# Minibinder recognition of an anti-sigma factor antagonist

The target is an anti-sigma factor antagonist from Streptomycetaceae, or possibly one domain of it. The binder is a helical protein of 72 residues.

Target sequence: MPQPQLTVHRQDRGNRALITLAGEIDLESAPLVRLSLEQCLRDGIRAIDIDLTHVTFCDCSGLNAFLLAAQQTTAVGGTLRLHHPPPMLARMLDLIGPPAALVPVSPDGPVALVPVLSGDKP

Starting binder: SEWERRREAELERFRELIEELSREFGVNVFALAELLEKLSEVPPGREEEYEEVLEEQIRMGERTIEKLRRRQ

Predicted structure:
Amino acid sequence: MPQPQLTVHRQDRGNRALITLAGEIDLESAPLVRLSLEQCLRDGIRAIDIDLTHVTFCDCSGLNAFLLAAQQTTAVGGTLRLHHPPPMLARMLDLIGPPAALVPVSPDGPVALVPVLSGDKP
Amino acid sequence: SEWERRREAELERFRELIEELSREFGVNVFALAELLEKLSEVPPGREEEYEEVLEEQIRMGERTIEKLRRRQ
């Protein structure tokens, strides 16, 4: 059975969702990420947690998808948190300065609930 | 200098990859263009870090474009 390039699994808990991504995020698969996050917002989800532990590759296409999703989430007053981002994604976010709604939990650390008050860090 | 020439060539290559993604595949490149701009404005003491990111992004972009072209 052929393996898909990227798999997306969604688990809802109230108005929160955990999105688990596994595989590679590139130009071909990034639309799946974008559409999945947009569907969360259409479904009334306002707190999106994305688990990137099993993401083995993420290029600028993936970065663009997360930044766009963060803008859309901010527009409805929600939060988008990234857990265990791959090192290169974490470095890209550091270079460009992520928007307030997109809070990388820790580039090297365990998954934890992201504090709501962390939006205006330098 | 050779270092400045290499860096300028890599920035040009990354720009070309971004333009190809936009023109050939219709990708919104605003965030990618912003990354290119940040990579061209290197803070003192972070030159090696920025160079590593730029080189990695060029490699990743080239592989992505090649893969997508093969599917055409």
């Amino acid at each position: 059975m052929p393996q898909p390039q990227l798999t997306v699994h969604r688990q809802d808990r109230g108005n929160r969702a955990l999105i688990t991504l596994a595989g590679e995020i590139d130009l071909e698969s990034a639309p799946l990420v974008r559409l999945s996050l947009e569907q969360c917002l259409r479904d009334g989800i306002r707190a999106i947690d994305i688990d990137l532990t099993h993401v083995t590759f993420c290029d600028c296409s993936g970065l663009n998808a997360f930044l766009l999703a963060a803008q859309q989430t901010t527009a409805v007053g929600g939060t988008l948190r990234l857990h265990h981002p791959p090192p290169m994604l974490a470095r890209m976010l550091d270079l460009i300065g992520p928007p307030a709604a997109l809070v990388p939990v820790s580039p090297d650390g365990p998954v934890a609930l992201v504090p709501v008050l962390s939006g205006d860090k330098p | 200098s050779e270092w400045e020439r290499r860096r300028e060539a890599e920035l040009e290559r990354f720009r070309e990859l971004i333009e190809e993604l936009s023109r050939e595949f219709g990708v919104n490149v605003f965030a990618l263009a912003e990354l290119l701009e940040k990579l061209s404005e290197v803070p003192p003491g972070r030159e090696e870090e920025y160079e590593e990111v730029l080189e990695e992004q060029i490699r990743m972009g080239e592989r992505t474009i090649e893969k997508l072209r093969r599917r055409q």

The target's site includes two helical stretches, one carrying Cys60, Leu63, Asn64 and Leu67, the other Met88, Arg91, Met92, Asp94, Leu95 and Ile96. Loops contribute Asp26, Leu27, Phe57, Cys58 and Asp59. All structures and binding effects described here are computed, and none has been measured.

## Round 1: Lys38→Ile + Arg71→Phe

Binder Lys38 rests against target Ile96, and binder Arg71 forms a salt bridge with target Glu28. The variant is predicted to be a poorer binder than the start and is set aside. No reliable bound structure emerges, but losing the charge pair is a plausible cost.

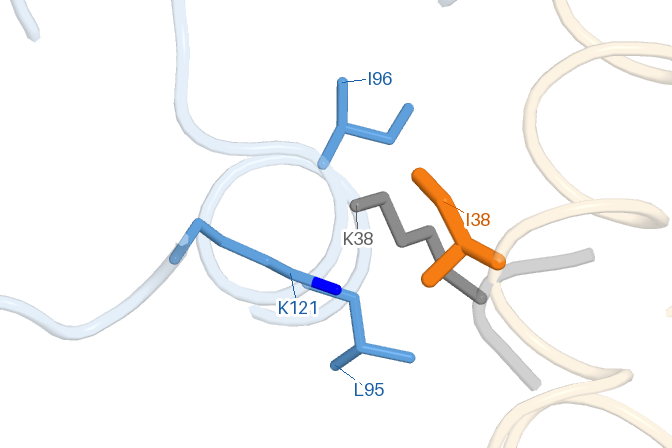
Lys38→Ile, with the old side chain gray, the new one orange, and target Leu95, Ile96 and Lys121 blue. Throughout, dashed lines are the polar contacts of just the one model drawn; the text counts only contacts that most of the models share.

## Round 2: Leu21→Lys + Val27→Glu

Leu21, in the binder's first helix, has no lasting target contact, while Val27, in the following loop, touches target Leu27. Modelled binding moves downward from the start, which is retained. The variant's placement is uncertain. Both mutations put charges where hydrophobic side chains may support the fold or the interface.

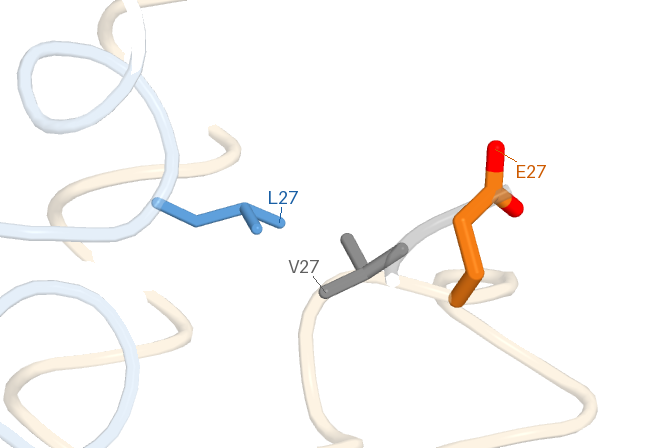
Val27→Glu beside target Leu27, with the variant superimposed on the earlier pose.

## Round 3: Lys38→Glu + Arg71→Ile

Binder Lys38 and Arg71, which meet target Ile96 and Glu28 respectively, change again. The predicted effect is unfavorable, so the start stays. There is no dependable structure to inspect, although this variant, like that of round 1, gives up two positive charges and the salt bridge.

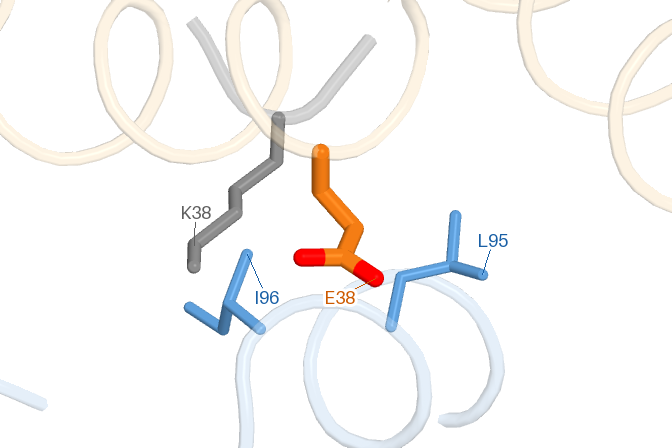
Lys38→Glu near target Leu95 and Ile96.

## Round 4: Phe30→Lys + Glu34→Leu

Both residues sit in the binder's second helix, and neither consistently touches the target. The variant is expected to bind better than the start and becomes the best design so far. Binder Leu34 now reaches target Ile96, while Lys30 finds no regular partner. The added hydrophobic contact is the likelier explanation, though neither mutation is tested alone.

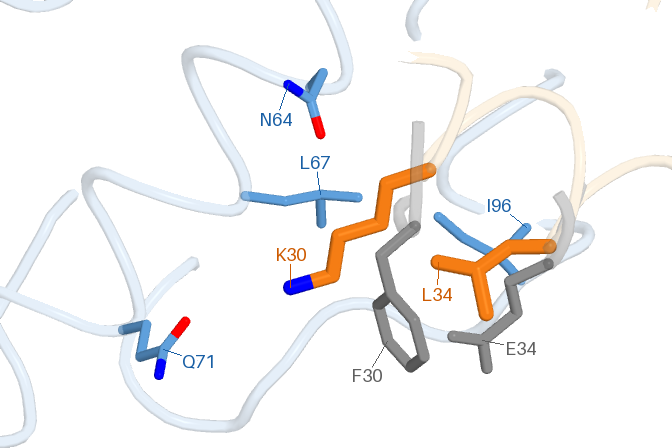
Phe30→Lys + Glu34→Leu with target Asn64, Leu67, Gln71 and Ile96.

## Round 5: Leu35→Arg + Thr64→Ser

Binder Leu35 lies against target Met92 and Ile96, and Thr64, in the binder's third helix, grazes target Asp59. Computed binding falls far below that of the best design so far, and the pair is dropped. The complex cannot be placed with confidence, but burying arginine among nonpolar side chains would probably be costly.

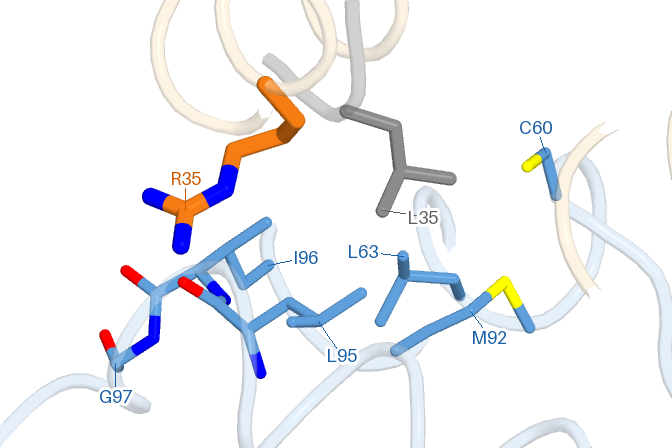
Leu35→Arg, superimposed on the earlier pose, among target Leu63, Met92, Leu95 and Ile96.

## Round 6: Leu35→Phe + Glu56→His

Binder Leu35 touches target Met92 and Ile96, while Glu56, in the binder's third helix, leans on target Met88. The prediction is unfavorable, and neither mutation is kept. No trustworthy pose shows why, though a rigid aromatic ring may fit poorly in leucine's place.

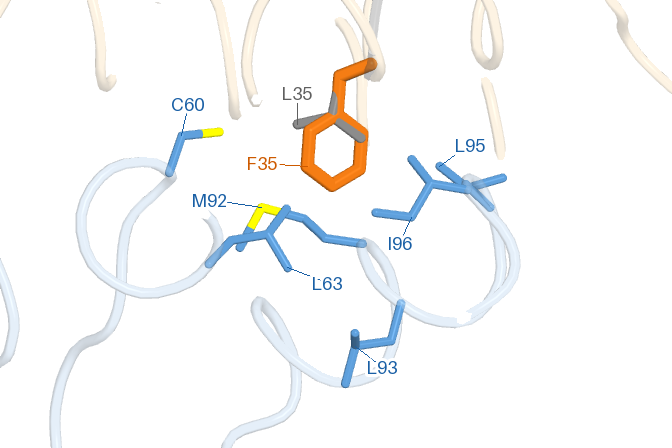
Leu35→Phe, superimposed on the earlier pose, among target Leu63, Met92, Leu95 and Ile96.

## Round 7: Glu49→Asp + Val53→Ala

In the binder's third helix, Glu49 sits near the like charge of target Asp94, and Val53 contacts target Arg91 and Leu95. The variant is modelled as a poorer binder than the best design so far and is discarded. Its bound geometry is unresolved. Aspartate keeps the negative charge, and alanine probably gives up useful packing.

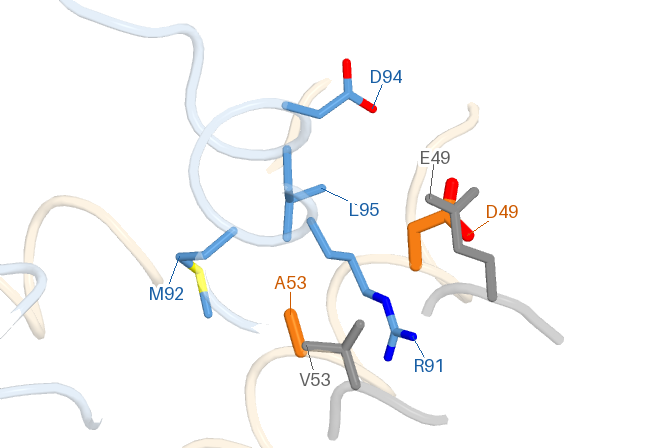
Glu49→Asp + Val53→Ala with target Arg91, Met92, Asp94 and Leu95.

## Round 8: Lys30→Glu + Leu32→Gln

In the binder's second helix, Lys30 has no regular partner and Leu32 touches target Cys60. Predicted binding moves sharply upward, and both mutations are carried forward. Binder Gln32 keeps the cysteine contact and adds a hydrogen bond to target Asn64, while Glu30 only brushes target Asn64 and Gln71. The pairing of two amides plausibly helps, though the charge reversal may also contribute.

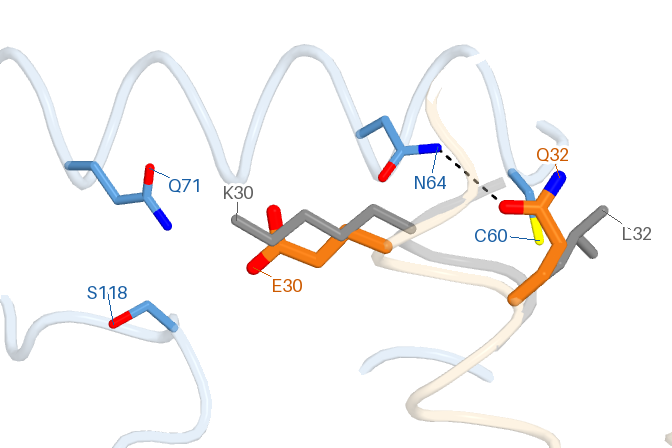
Lys30→Glu + Leu32→Gln with target Cys60, Asn64 and Gln71.

## Round 9: Asn28→Asp + Leu34→Asp

The binder's loop residue Asn28 makes a backbone hydrogen bond with target Asn64, and binder Leu34 covers target Ile96. The computed effect is strongly unfavorable, so the round 8 design stands.

Binder Asp28 merely grazes target Leu27, and Asp34 has no lasting contact. The binder shifts, losing the backbone bonds from its positions 28 and 31 to target Asn64 and forming new polar contacts with target Ser61 and Glu24. These apparently cannot make up for the lost bonds and nonpolar cover.

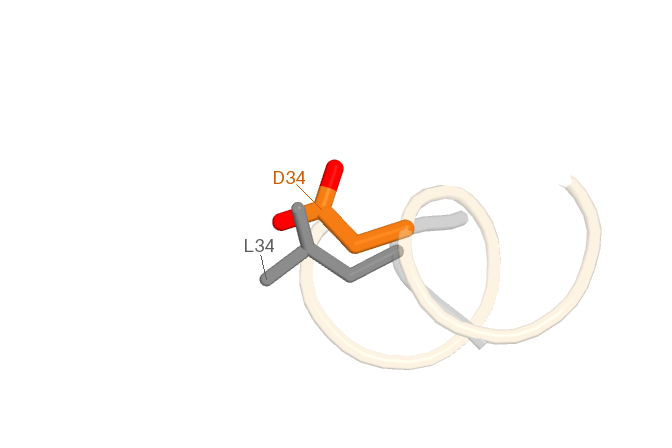
Leu34→Asp, with the earlier binder superimposed on the new pose and no target residue near enough to draw.

## Round 10: Leu35→Arg + Leu39→Gly

In the best design so far, Leu35 contacts target Met92, Leu95 and Ile96, and Leu39, a turn along the helix, also meets target Leu95. The variant is predicted to be a far poorer binder and is dropped. It has no well-defined placement. Arginine probably disrupts the hydrophobic cluster, while glycine removes a side chain and may loosen the helix.

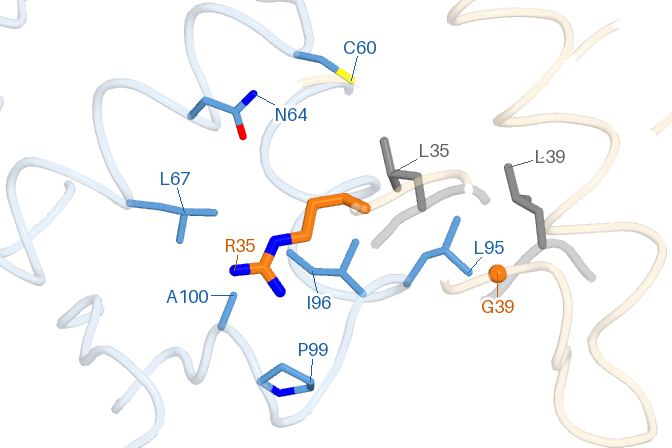
Leu35→Arg + Leu39→Gly with target Asn64, Leu67, Leu95 and Ile96.

## Round 11: Glu30→Tyr + Gln57→Leu

Binder Glu30 lightly touches target Asn64 and Gln71, and Gln57, in the binder's third helix, skims target Cys60 and Met92. Modelled binding moves upward, making this the best design so far. Tyr30 now lies against target Leu67 and Leu57 against target Met88, although binder Ala31 loses contact with target Cys60. Each mutation trades a marginal contact for nonpolar packing, so either or both could explain the gain.

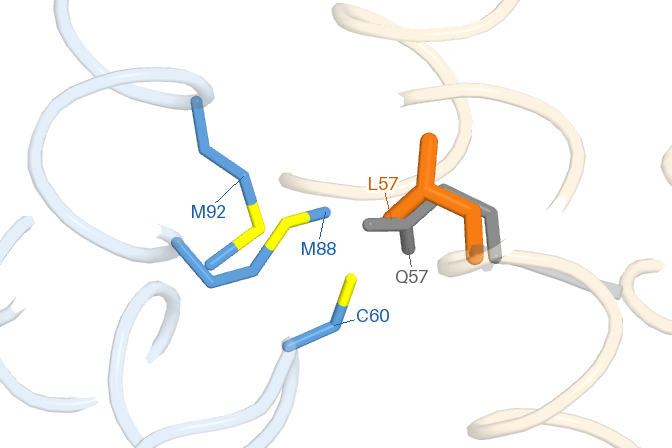
Gln57→Leu with target Cys60, Met88 and Met92.

## Round 12: Leu35→Phe + Leu39→Arg

Both binder leucines touch target Leu95, and Leu35 also meets target Met92 and Ile96. The prediction is strongly unfavorable, and the pair is discarded.

Binder Phe35 keeps the same partners, but Arg39 finds none. Binder Lys38 and Tyr50 leave target Leu95, and binder Leu57 leaves target Met88. New salt bridges from binder Glu49 and Glu52 to target Arg91 seem insufficient to offset the disturbed packing.

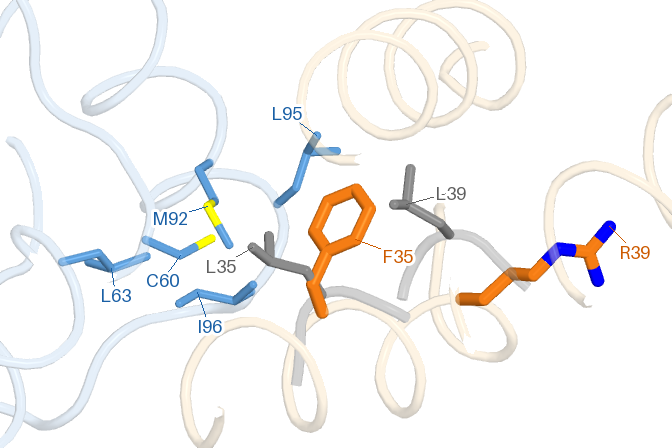
Leu35→Phe + Leu39→Arg with target Leu63, Met92, Leu95 and Ile96.

## Round 13: Ala31→Glu + Leu68→Glu

Ala31, in the binder's second helix, touches target Leu63 and makes a backbone hydrogen bond with target Asn64. Binder Leu68, late in the third helix, meets target Leu27. The variant is expected to bind far worse than the best design so far and is not kept.

The binder shifts, with Glu31 only skimming target Arg34, Asn64 and Leu68, and binder Asn28, Tyr30 and Gln32 all lose contacts. Binder Glu68 still reaches target Leu27 but lies near target Asp26 and Glu28. Crowding at one position and repulsion at the other are plausible causes.

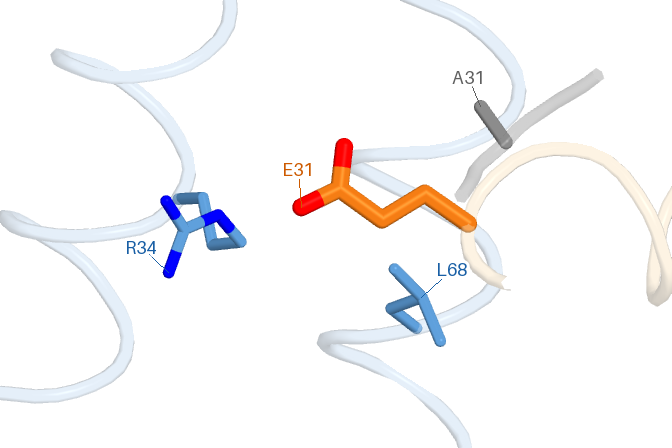
Ala31→Glu near target Arg34 and Leu68, with the earlier binder superimposed on the new pose.

## Round 14: Leu34→Phe + Leu35→Met

Both binder leucines contact target Ile96, with Leu35 also reaching target Met92 and Leu95. Computed binding moves downward, so the leucines stay. Binder Phe34 holds its contact, Met35 exchanges target Ile96 for Leu63, and binder Lys38 slips off target Leu95. Since both replacements are hydrophobic, shape appears to matter as well.

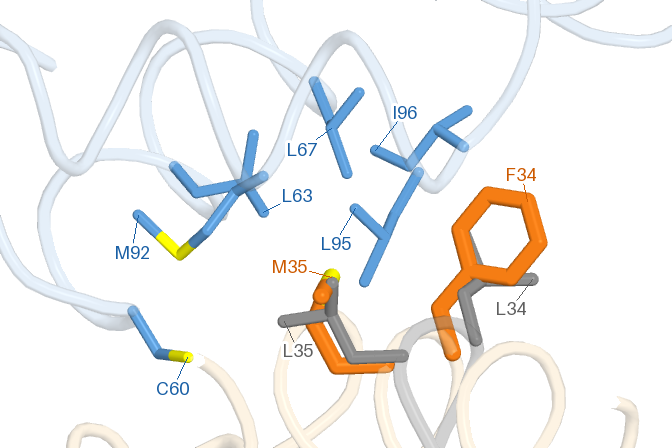
Leu34→Phe + Leu35→Met with target Leu63, Met92, Leu95 and Ile96.

## Round 15: Ala31→Phe + Tyr50→Val

Binder Ala31 sits against target Leu63 and Asn64, and Tyr50, in the binder's third helix, rests on target Leu95. The modelled effect is strongly unfavorable, and both mutations are dropped.

Binder Phe31 reaches target Cys60, Leu63 and Ile96, but binder Asn28 loses its hydrogen bond, Tyr30 leaves target Leu67, and Leu35 leaves target Leu95. Binder Val50 scarcely reaches its old partner. The new ring may wedge the surfaces apart, while valine may be too short.

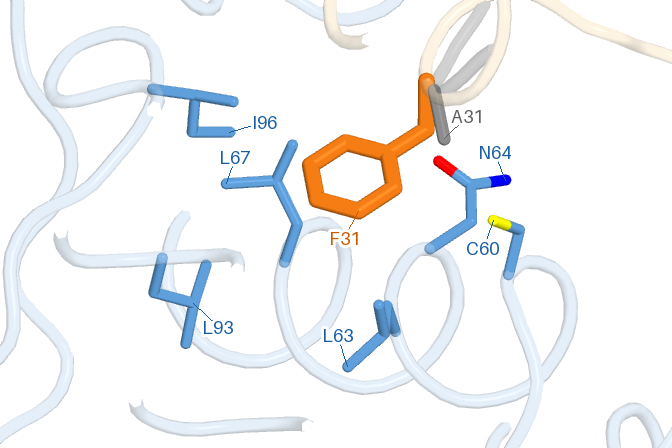
Ala31→Phe among target Cys60, Leu63, Asn64, Leu67 and Ile96.

## Round 16: Glu56→Val + Leu57→Glu

Binder Glu56 and Leu57 both lie against target Met88. The variant is predicted to be a much poorer binder than the best design so far and is set aside. Val56 keeps that contact, but Glu57 only grazes target Cys60, Met88 and Met92. Binder Met60 and Arg63 also part from target Met88 and Phe57, respectively. A carboxylate probably suits this methionine-lined surface badly.

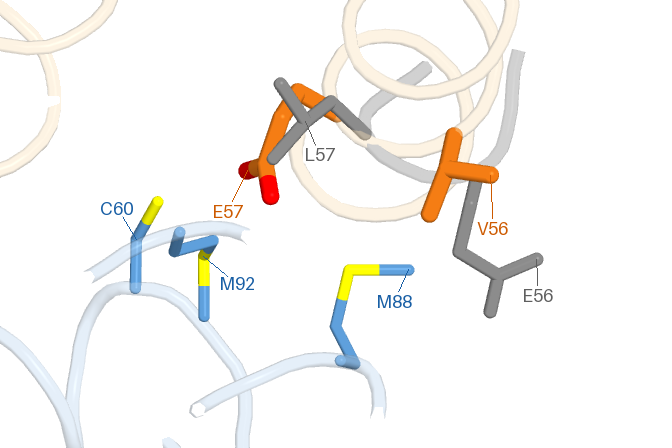
Glu56→Val + Leu57→Glu with target Cys60, Met88 and Met92.

## Round 17: Ala31→Glu + Leu57→Gly

Binder Ala31 adjoins target Leu63 and Asn64, and binder Leu57 covers target Met88. Predicted binding drops steeply, and the pair is discarded. Glu31 touches target Asn64, while Gly57 has only a faint contact with target Met92. Binder Asn28, Tyr30 and Leu39 lose their partners. Bulk at position 31 again seems disruptive, and glycine may leave a gap.

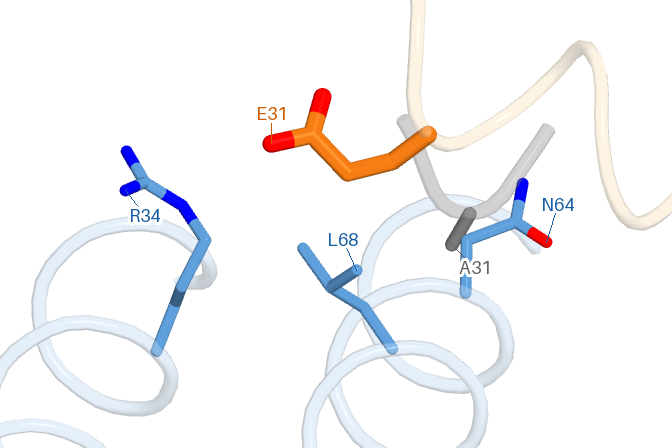
Ala31→Glu near target Arg34, Asn64 and Leu68, with the earlier binder superimposed on the new pose.

## Round 18: Gln32→Val + Arg63→Glu

Binder Gln32 touches target Cys60 and hydrogen-bonds to target Asn64, while Arg63, in the binder's third helix, lies on target Phe57. The computed effect is strongly unfavorable, and neither mutation is kept. Binder Val32 retains the cysteine contact without the hydrogen bond, and Glu63 has no regular partner. Both losses probably count, despite a new contact between binder Leu35 and target Leu63.

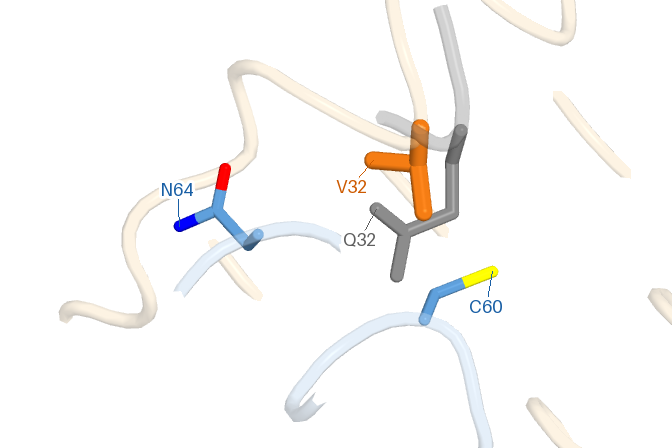
Gln32→Val with target Cys60 and Asn64.

## The resulting design

The best design overall is that of round 11, which differs from the start by Phe30→Tyr + Leu32→Gln + Glu34→Leu + Gln57→Leu. It is predicted to bind far better than the start, and its interface is modelled with confidence.

Final binder: SEWERRREAELERFRELIEELSREFGVNVYAQALLLEKLSEVPPGREEEYEEVLEELIRMGERTIEKLRRRQ

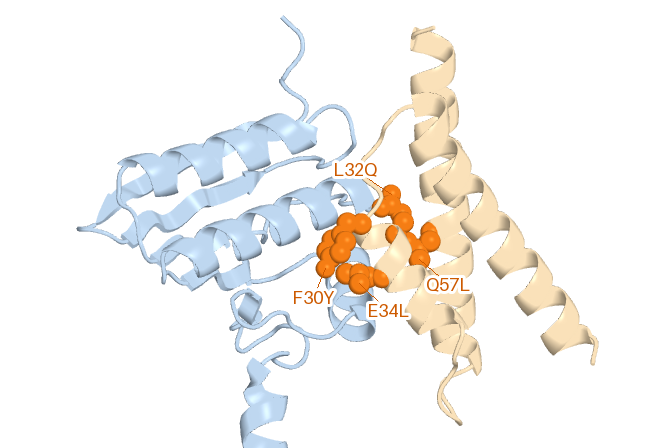
The whole final complex, with the target pale blue, the binder pale orange, and side chains that differ from the start as orange spheres.

## What this target wants from a binder

The predictions favor close hydrophobic cover of target Met88, Met92, Leu95 and Ile96, supplied by binder leucines 34, 35, 39 and 57 together with Tyr50 and Val53. Around target Asn64, they favor a small residue at binder position 31, a hydrogen-bonding glutamine at 32, and intact backbone bonds from 28 and 31. At the margins, the preferred model places binder Tyr30 on target Leu67, Arg63 on target Phe57 and Leu68 on target Leu27, with salt bridges from binder Arg46 and Lys67 to target Asp94 and Asp26.

Because the mutations come in pairs, each positional preference is an inference. The predictions argue against bulk at binder position 31, replacing leucine at 35 even with another hydrophobic residue, putting charge or glycine in place of the interface leucines, and adding an acid beside target Asp26 and Glu28.